# Fitting a Two-Helix Minibinder to a Helix-Turn-Helix Protein

How does a small protein hold on to a surface that is oily in one place and charged right next door? Covering hydrocarbon is generally favorable, but covering a polar group strips away its water, and that cost has to be repaid with a well-placed partner. Our target, a Cro/C1-type helix-turn-helix DNA-binding protein from Acetobacteroides, poses this problem to a 65-residue minibinder.

Here is the target: MIKYNLERIILLRGHNKPIEFLRSNGYGYHKSYRMLMGQTQITFQELFDLCKLLRCTPNDLMEWVPDPKHPLEADHPLQALRRNMANEAALQAMLKSVPADKVDQAMELIASLYKK

And here is the starting binder: GLDRFDLQELYEARDDVFDGLFAQMDELEERGEEDSDEMEELFEEMMRQYNYFFDLIQRAARAAA

Backbone model:
């Protein structure tokens, strides 16, 4: 199925307290927890507002969770919507643990991903 | 530590907990109790569980890095 995963993008943007982020942007507790953890529907206006706040596209806020009973082929375009929260969390931890004498090298490697 | 749980299992366990908490929220809303003390207590429990799992996931992520 396709669902929203706002938590992923909020954390990637450096907001370590996602409920507080949503609360400070005008969402009540009920809606904040459903938006963050549940499979609640988001209006098109809310989708636009979140994309503006988080500097992302609607695609970034979505995730495809495969159904084992109805698998898709490995080259199906929806495969690009699979997310790996565990790998993303490990990457964040790696970045926090870069040795001080390797920071410049790490920055160059990361920057190279954005250049030709 | 938490070496017996991998990050994937922690996210799955959190999903199971929150499925249960949302079921309780839905029941309160169906009874018209969305402004009740019980709903407020449920939000406080959601906050405790989110913070609990967030800490576990962060520690497991450091161990996996």
């Amino acid at each position: 199925m396709i669902k929203y995963n706002l938590e992923r993008i909020i954390l990637l943007r450096g907001h370590n307290k996602p409920i507080e982020f949503l609360r400070s942007n005008g969402y009540g507790y009920h809606k904040s927890y459903r938006m963050l953890m549940g499979q609640t529907q988001i209006t098109f206006q809310e989708l636009f507002d979140l994309c503006k706040l988080l500097r992302c596209t609607p695609n970034d806020l979505m995730e495809w969770v495969p159904d084992p009973k109805h698998p898709l082929e490995a080259d199906h375009p929806l495969q690009a919507l699979r997310r790996n929260m565990a790998n993303e969390a490990a990457l964040q931890a790696m970045l926090k643990s870069v040795p001080a004498d390797k920071v410049d090298q790490a920055m160059e490697l990361i920057a190279s991903l954005y250049k030709k | 530590g938490l070496d017996r749980f991998d990050l994937q299992e922690l996210y799955e366990a959190r999903d199971d907990v929150f499925d249960g908490l949302f079921a309780q929220m839905d029941e309160l809303e169906e009874r018209g109790e969305e402004d009740s003390d019980e709903m407020e207590e449920l939000f406080e429990e959601m906050m405790r569980q989110y913070n609990y799992f967030f800490d576990l996931i962060q520690r497991a992520a450091r161990a996996a890095a």

Every structure and binding effect we discuss is predicted by computation, and none is measured at the bench. Each design makes one or more replacements in the template, meaning the best binder so far, and is compared with it.

## Around the target's Y29, H30 and R34

We begin in the binder's first helix. Following M25E, the binder is predicted to bind the target more strongly. The methionine only grazes the target's R34, whereas the glutamate forms a salt bridge with it and also lies against the target's H30, making a hydrogen bond there. The binder's E29 gives up its own bridge to R34, and its L7 and A61 lose contacts farther away. A carboxylate seems to suit this basic, polar spot well enough to outweigh those losses, and E25 enters the template.

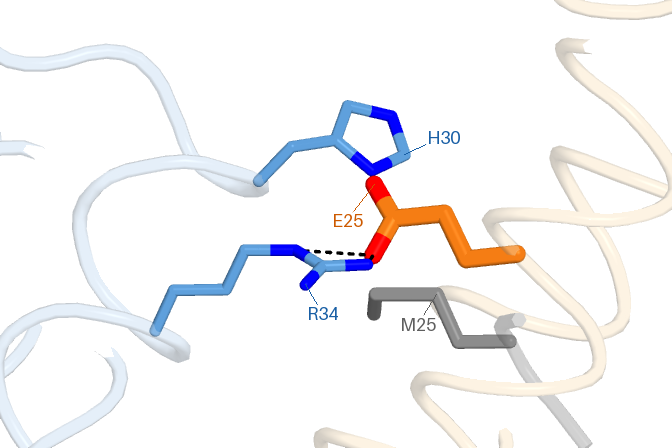
M25E beside the target's H30 and R34, with the old side chain in gray, the new one in orange and target residues in blue. The close-ups each come from a single predicted structure, whose polar contacts are dashed; the text counts only contacts that most of the models share.

Once F43Y is introduced in the second helix, the modelled interaction strengthens. Both rings rest on the target's Y29 and Y33, but the tyrosine leaves H30, which now hydrogen bonds to the binder's E29. The binder's M47 and A61 gain some packing, while its Y50 and F54 lose some. The new hydroxyl has no evident partner, so the contacts offer no simple explanation. We carry Y43 forward.

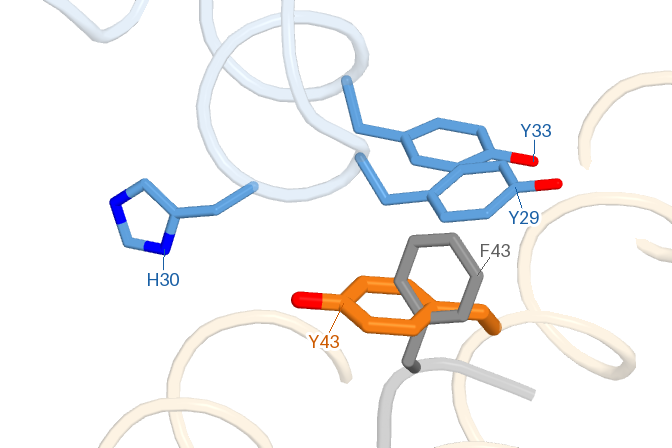
F43Y with the target's Y29, H30 and Y33.

The M47D, N51D and R62L form of the binder is expected to grip the target more tightly. All three lie in the second helix. M47 leans on the target's I19 and has a backbone hydrogen bond with Y33, whereas D47 sits against Y29 and hydrogen bonds to both of these target tyrosines. L62 reaches the target's A93, where the arginine had no lasting contact, and position 51 stays unengaged. Tyrosine hydroxyls are good donors for a carboxylate, and leucine suits an alanine surface, so either could be helping. All three join the template.

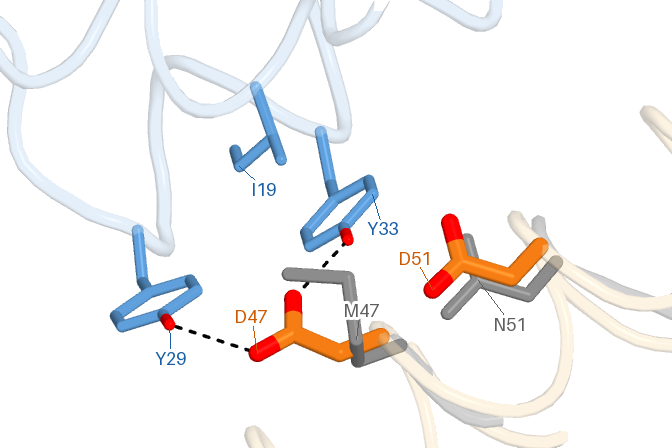
M47D and N51D, shown with the target's I19, Y29 and Y33.

## The middle of the site and the target's C-terminal stretch

Our model estimates that R14K, F18H and D26E, together in the first helix, greatly diminish binding. In the template, R14 forms a salt bridge with the target's E7 and touches M37, F18 covers the target's Y33 and M37, and D26 pairs with its R34. The altered binder cannot be placed reliably, so we have no new contacts to read. Both charged positions keep their charge, which suggests that side-chain shape, reach or the nonpolar ring matters. The template stands.

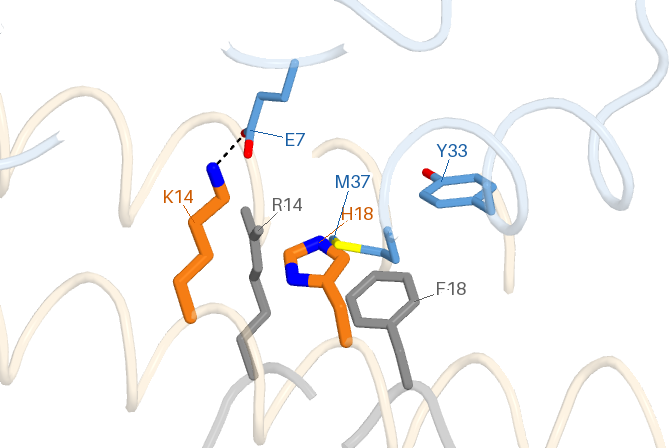
R14K and F18H with the target's E7, Y33 and M37.

Following Q24R, E29I, F54L and A65F, the binder is computed to bind more strongly. At the binder's tip, alanine 65 hardly reaches the target's A90, but phenylalanine lies across both A90 and M94. In the second helix, L54 keeps the old ring's contact with the target's L11, and the unchanged Q58 gains hydrogen bonds to the target's Q92 and K96. In the first helix, I29 gives up the hydrogen bond to the target's H30, and position 24 has no partner before or after. Extra nonpolar burial at the tip is a plausible cause, though it is not tested alone. The template takes all four.

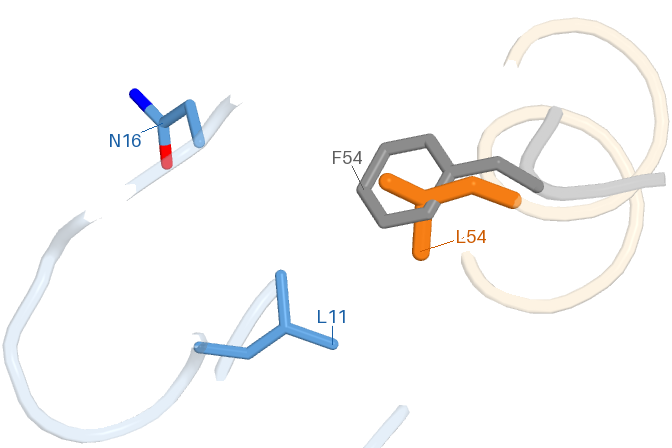
F54L near the target's L11 and N16.

Once F22L, Y43N, L62F and F65Y are introduced, the predicted interaction weakens. From the first helix, F22 spans the target's Y33, R34, M37 and Q39, and leucine retains only R34. The other three positions keep their target partners: Y29 for N43, A93 and M94 for F62, and A90 and M94 for Y65. Suspicion therefore falls on losing the broad ring at 22, which a new hydrogen bond from the binder's E25 to the backbone of the target's H30 apparently cannot offset. We keep none of these.

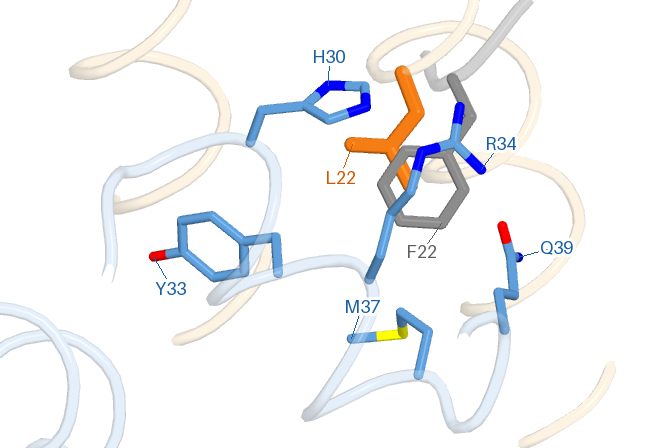
F22L among the target's H30, Y33, R34, M37 and Q39.

The Y43M, M46V, Q58F and A61N form, altered along the second helix, is predicted to grip far less tightly. F58 still touches the target's K96, but cannot make the glutamine's hydrogen bonds to Q92 and K96. N61 puts an amide against the target's A89 and loses A90. Meanwhile V46 stays on the target's Y33, and M43 adds contact with its H30 and a backbone hydrogen bond with Y29. Perhaps positions 58 and 61 now have their polarities reversed relative to what they face, although the blame cannot be divided. The template is unchanged.

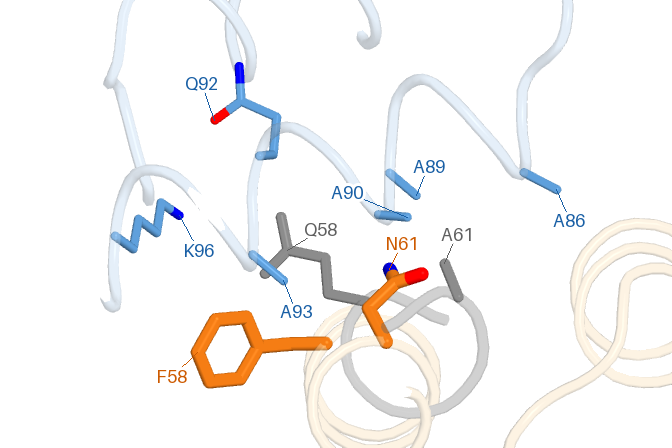
A61N and Q58F with target residues including A89, A90, Q92 and K96.

## The rim and its neighboring contacts

Our model estimates that Y52R leaves binding about the same. Neither tyrosine nor arginine at this second-helix position holds a contact with the target, which probably explains why swapping a ring for a charge matters so little. The template keeps Y52.

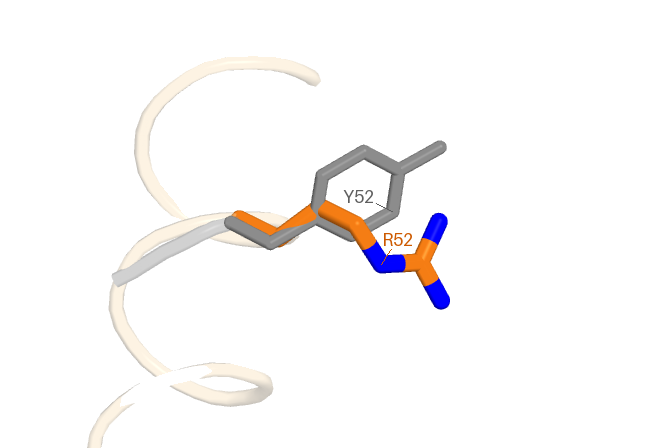
Y52R, with no target residue near enough to draw.

Following D19N in the first helix, the binder is expected to bind about as strongly as before. Aspartate and asparagine both hydrogen bond to the target's Q39. That partner is a neutral amide, so the negative charge appears dispensable. With no clear gain, D19 stays.

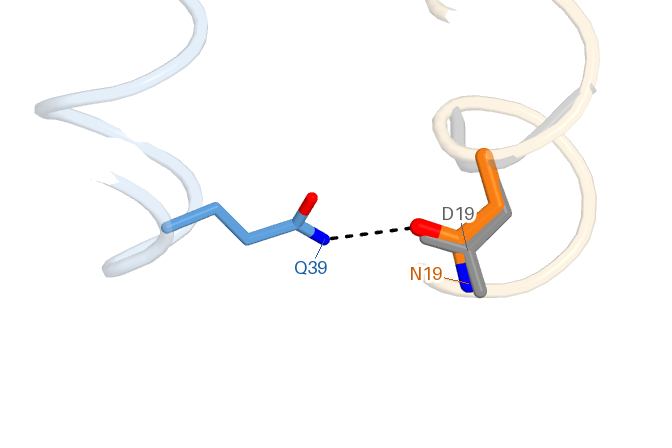
D19N beside the target's Q39.

Once F5L is introduced, the computed interaction persists essentially unaltered. This position lies near the start of the first helix, and neither side chain settles against the target, so the ring presumably has little to contribute. The template retains F5.

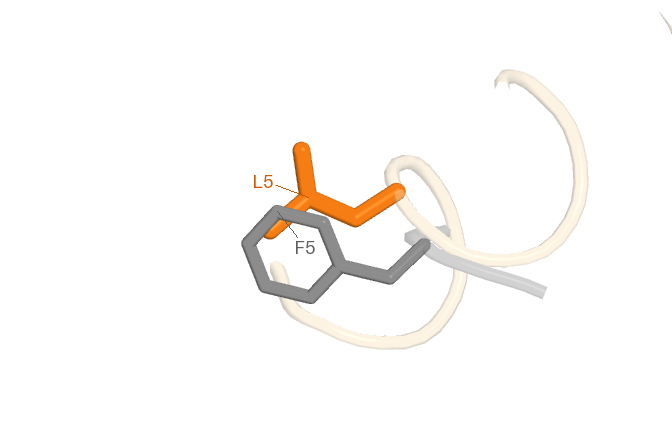
F5L, with no target residue within drawing range.

The L7F, R14K, Q58T and A61L form is modelled as gripping less tightly. In the first helix, F7 loses the leucine's contact with the target's A86, while K14 preserves both the salt bridge to E7 and the contact with M37. In the second, the short T58 no longer reaches the target's Q92 and K96. The bulkier L61 covers the target's M85, A86 and A89 but leaves A90, and the neighboring L62 slips off M94. This is another weaker design that removes Q58 and enlarges A61, suggesting that at least one of them matters. We set it aside.

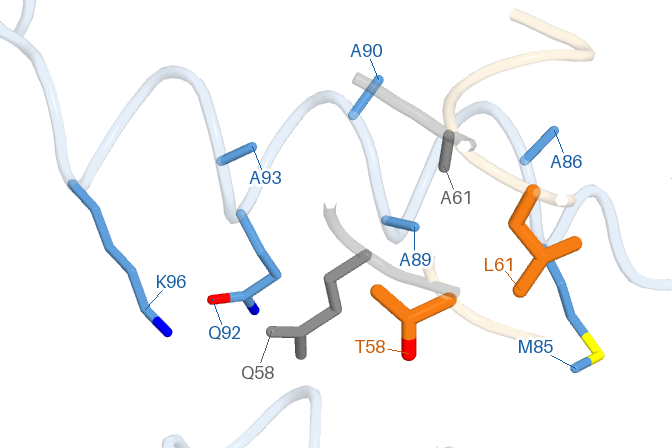
A61L and Q58T with target residues including M85, A86, A89, Q92 and K96.

By our model's estimate, D15A, E33L and A64E together make little difference to binding. D15, in the first helix, merely brushes the target's M37, and alanine loses even that. Binder position 33 in the connecting loop and position 64 in the second helix have no lasting partner in either form. Little seems to be at stake for the interface, and the template stays as it is.

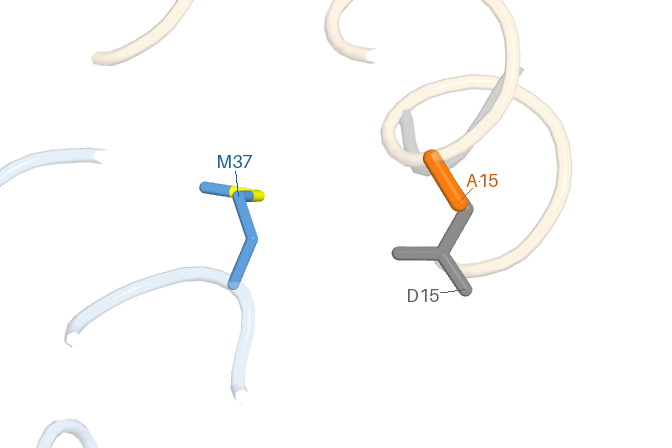
D15A near the target's M37.

Following E30A, predicted binding is about as strong as before. This binder residue sits late in the first helix and engages the target neither as glutamate nor as alanine, so removing its charge breaks no pairing across the interface. We leave E30 in place.

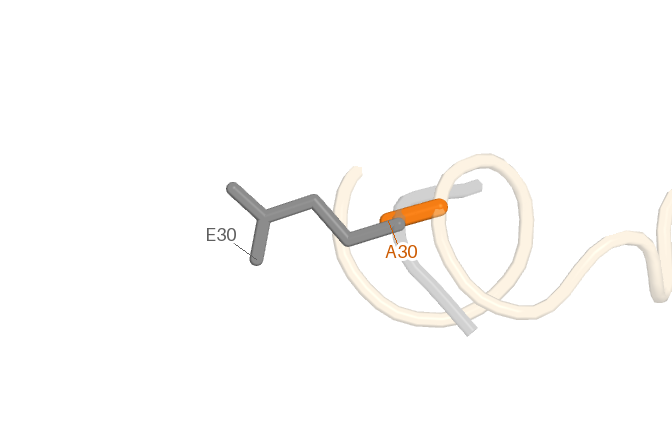
E30A, with no target residue close enough to appear.

## The face around the target's E7, Y33 and M37

Once R14N, E25Y and Y50H are introduced, the modelled interaction weakens sharply. In the template, R14 and E25 form salt bridges with the target's E7 and R34 respectively. Y50, from the second helix, also hydrogen bonds to E7 while nestling against the target's P18, Y33 and L36. No trustworthy arrangement emerges for the new complex. Removing two charges and changing both partners of E7 is probably too much, but we cannot say which loss dominates. None is adopted.

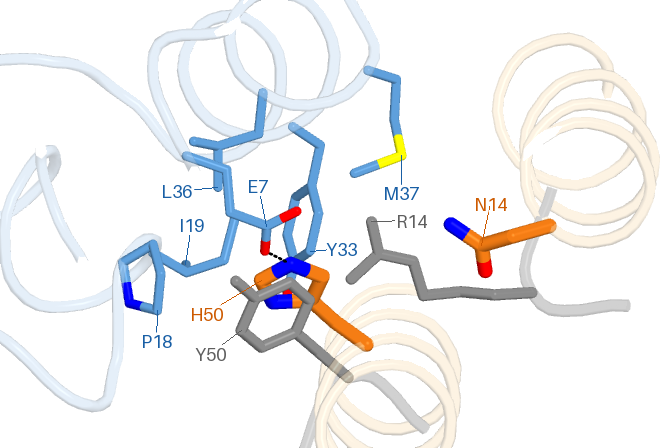
Y50H and R14N with target residues including E7, P18, Y33, L36 and M37.

The F18H, D47Y and I57V form is expected to grip the target less tightly. H18 remains on the target's Y33 and M37 and adds a hydrogen bond to Y33. Y47 spreads over the target's Y29, H30 and Y33, exchanging the aspartate's hydrogen bonds to the tyrosines for bonds to H30. Position 57 only skims the target's A89 either way.

Along the first helix, however, R14 comes off the target's M37, D19 loses its bond to Q39, and E25 no longer rests against H30. A bulky residue at 47 or a more polar ring at 18 may disturb the wider fit, so new local contacts need not mean a better design. The template is retained.

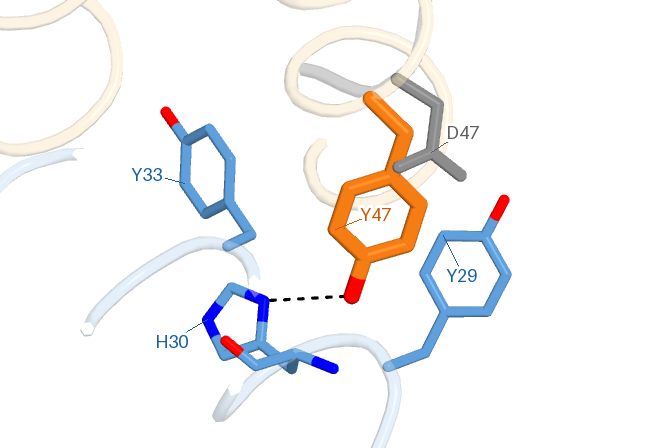
D47Y with the target's Y29, H30 and Y33, the old binder laid onto the new pose.

Our model estimates that R4T has no appreciable effect on binding. At this early point in the first helix, neither residue keeps hold of the target, so the long, charged side chain appears unnecessary for the interface. The template keeps R4.

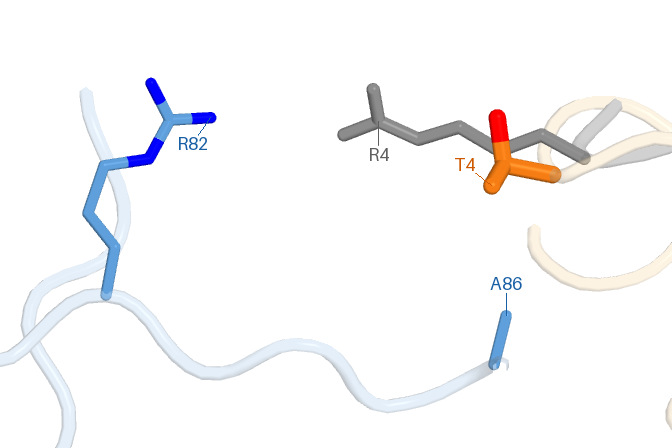
R4T with the target's R82 and A86.

Following Y43R in the second helix, the binder is computed to bind about as strongly as the template. Arginine lies against the target's Y29, just as tyrosine does. Its hydrocarbon stem and flat guanidinium group can plausibly stand in for a ring, so this contact does not seem to require an aromatic residue. Y43 remains.

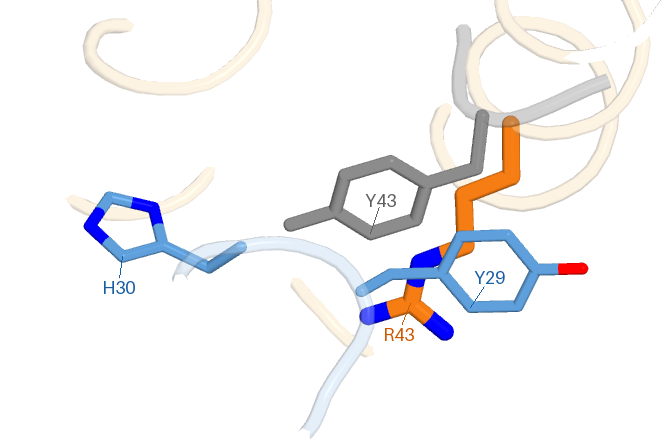
Y43R beside the target's Y29 and H30.

Once R14Q, F18L and F22I are introduced along one face of the first helix, the predicted interaction weakens greatly. In the template, R14 pairs with the target's E7, both phenylalanines rest on its Y33, and all three touch its M37. The new binder has no dependable placement. Glutamine cannot form a salt bridge, and branched side chains may cover this surface less well than flat rings, though those effects are not separated here. These replacements are dropped.

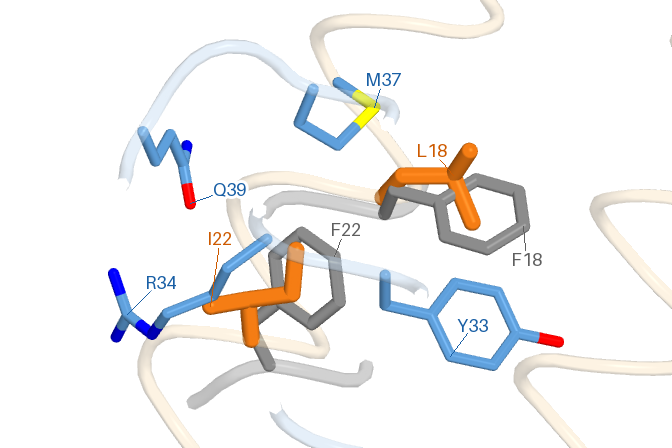
F22I and F18L with the target's Y33, R34, M37 and Q39.

## The interface as a whole

The best design carries Q24R, M25E, E29I, F43Y, M47D, N51D, F54L, R62L and A65F, and is predicted to bind far more strongly than the starting binder.

Its sequence is: GLDRFDLQELYEARDDVFDGLFAREDELIERGEEDSDEMEELYEEMDRQYDYFLDLIQRAALAAF

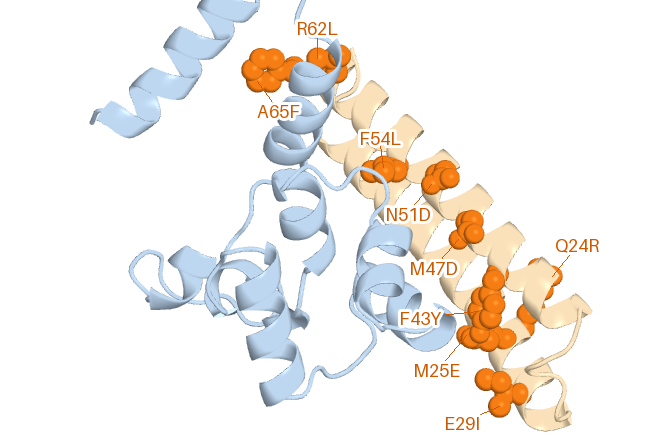
The whole final complex, with the target in pale blue, the binder in pale orange and side chains that differ from the start as orange spheres.

So what does this target want? In the middle of the site, the predictions favor the binder's F18 and F22 over the target's Y33 and M37, with the binder's R14 and Y50 holding E7. Beside that core they favor carboxylates: E25 and D26 facing the target's R34, and D47 meeting its Y29 and Y33. Of these, only E25 is supported by a replacement made alone. Binder position 43 does better with tyrosine than phenylalanine and accepts arginine, while leucine suffices at 54.

Against the target's C-terminal stretch, the favored binder has a long hydrogen-bonding glutamine at 58, a small alanine at 61, and nonpolar bulk at 62 and 65. The predictions argue against combinations that remove the phenylalanines at 18 or 22, neutralize 14 or 25, or replace Q58 while enlarging A61. Replacements confined to positions without a lasting target contact leave predicted binding about where it was.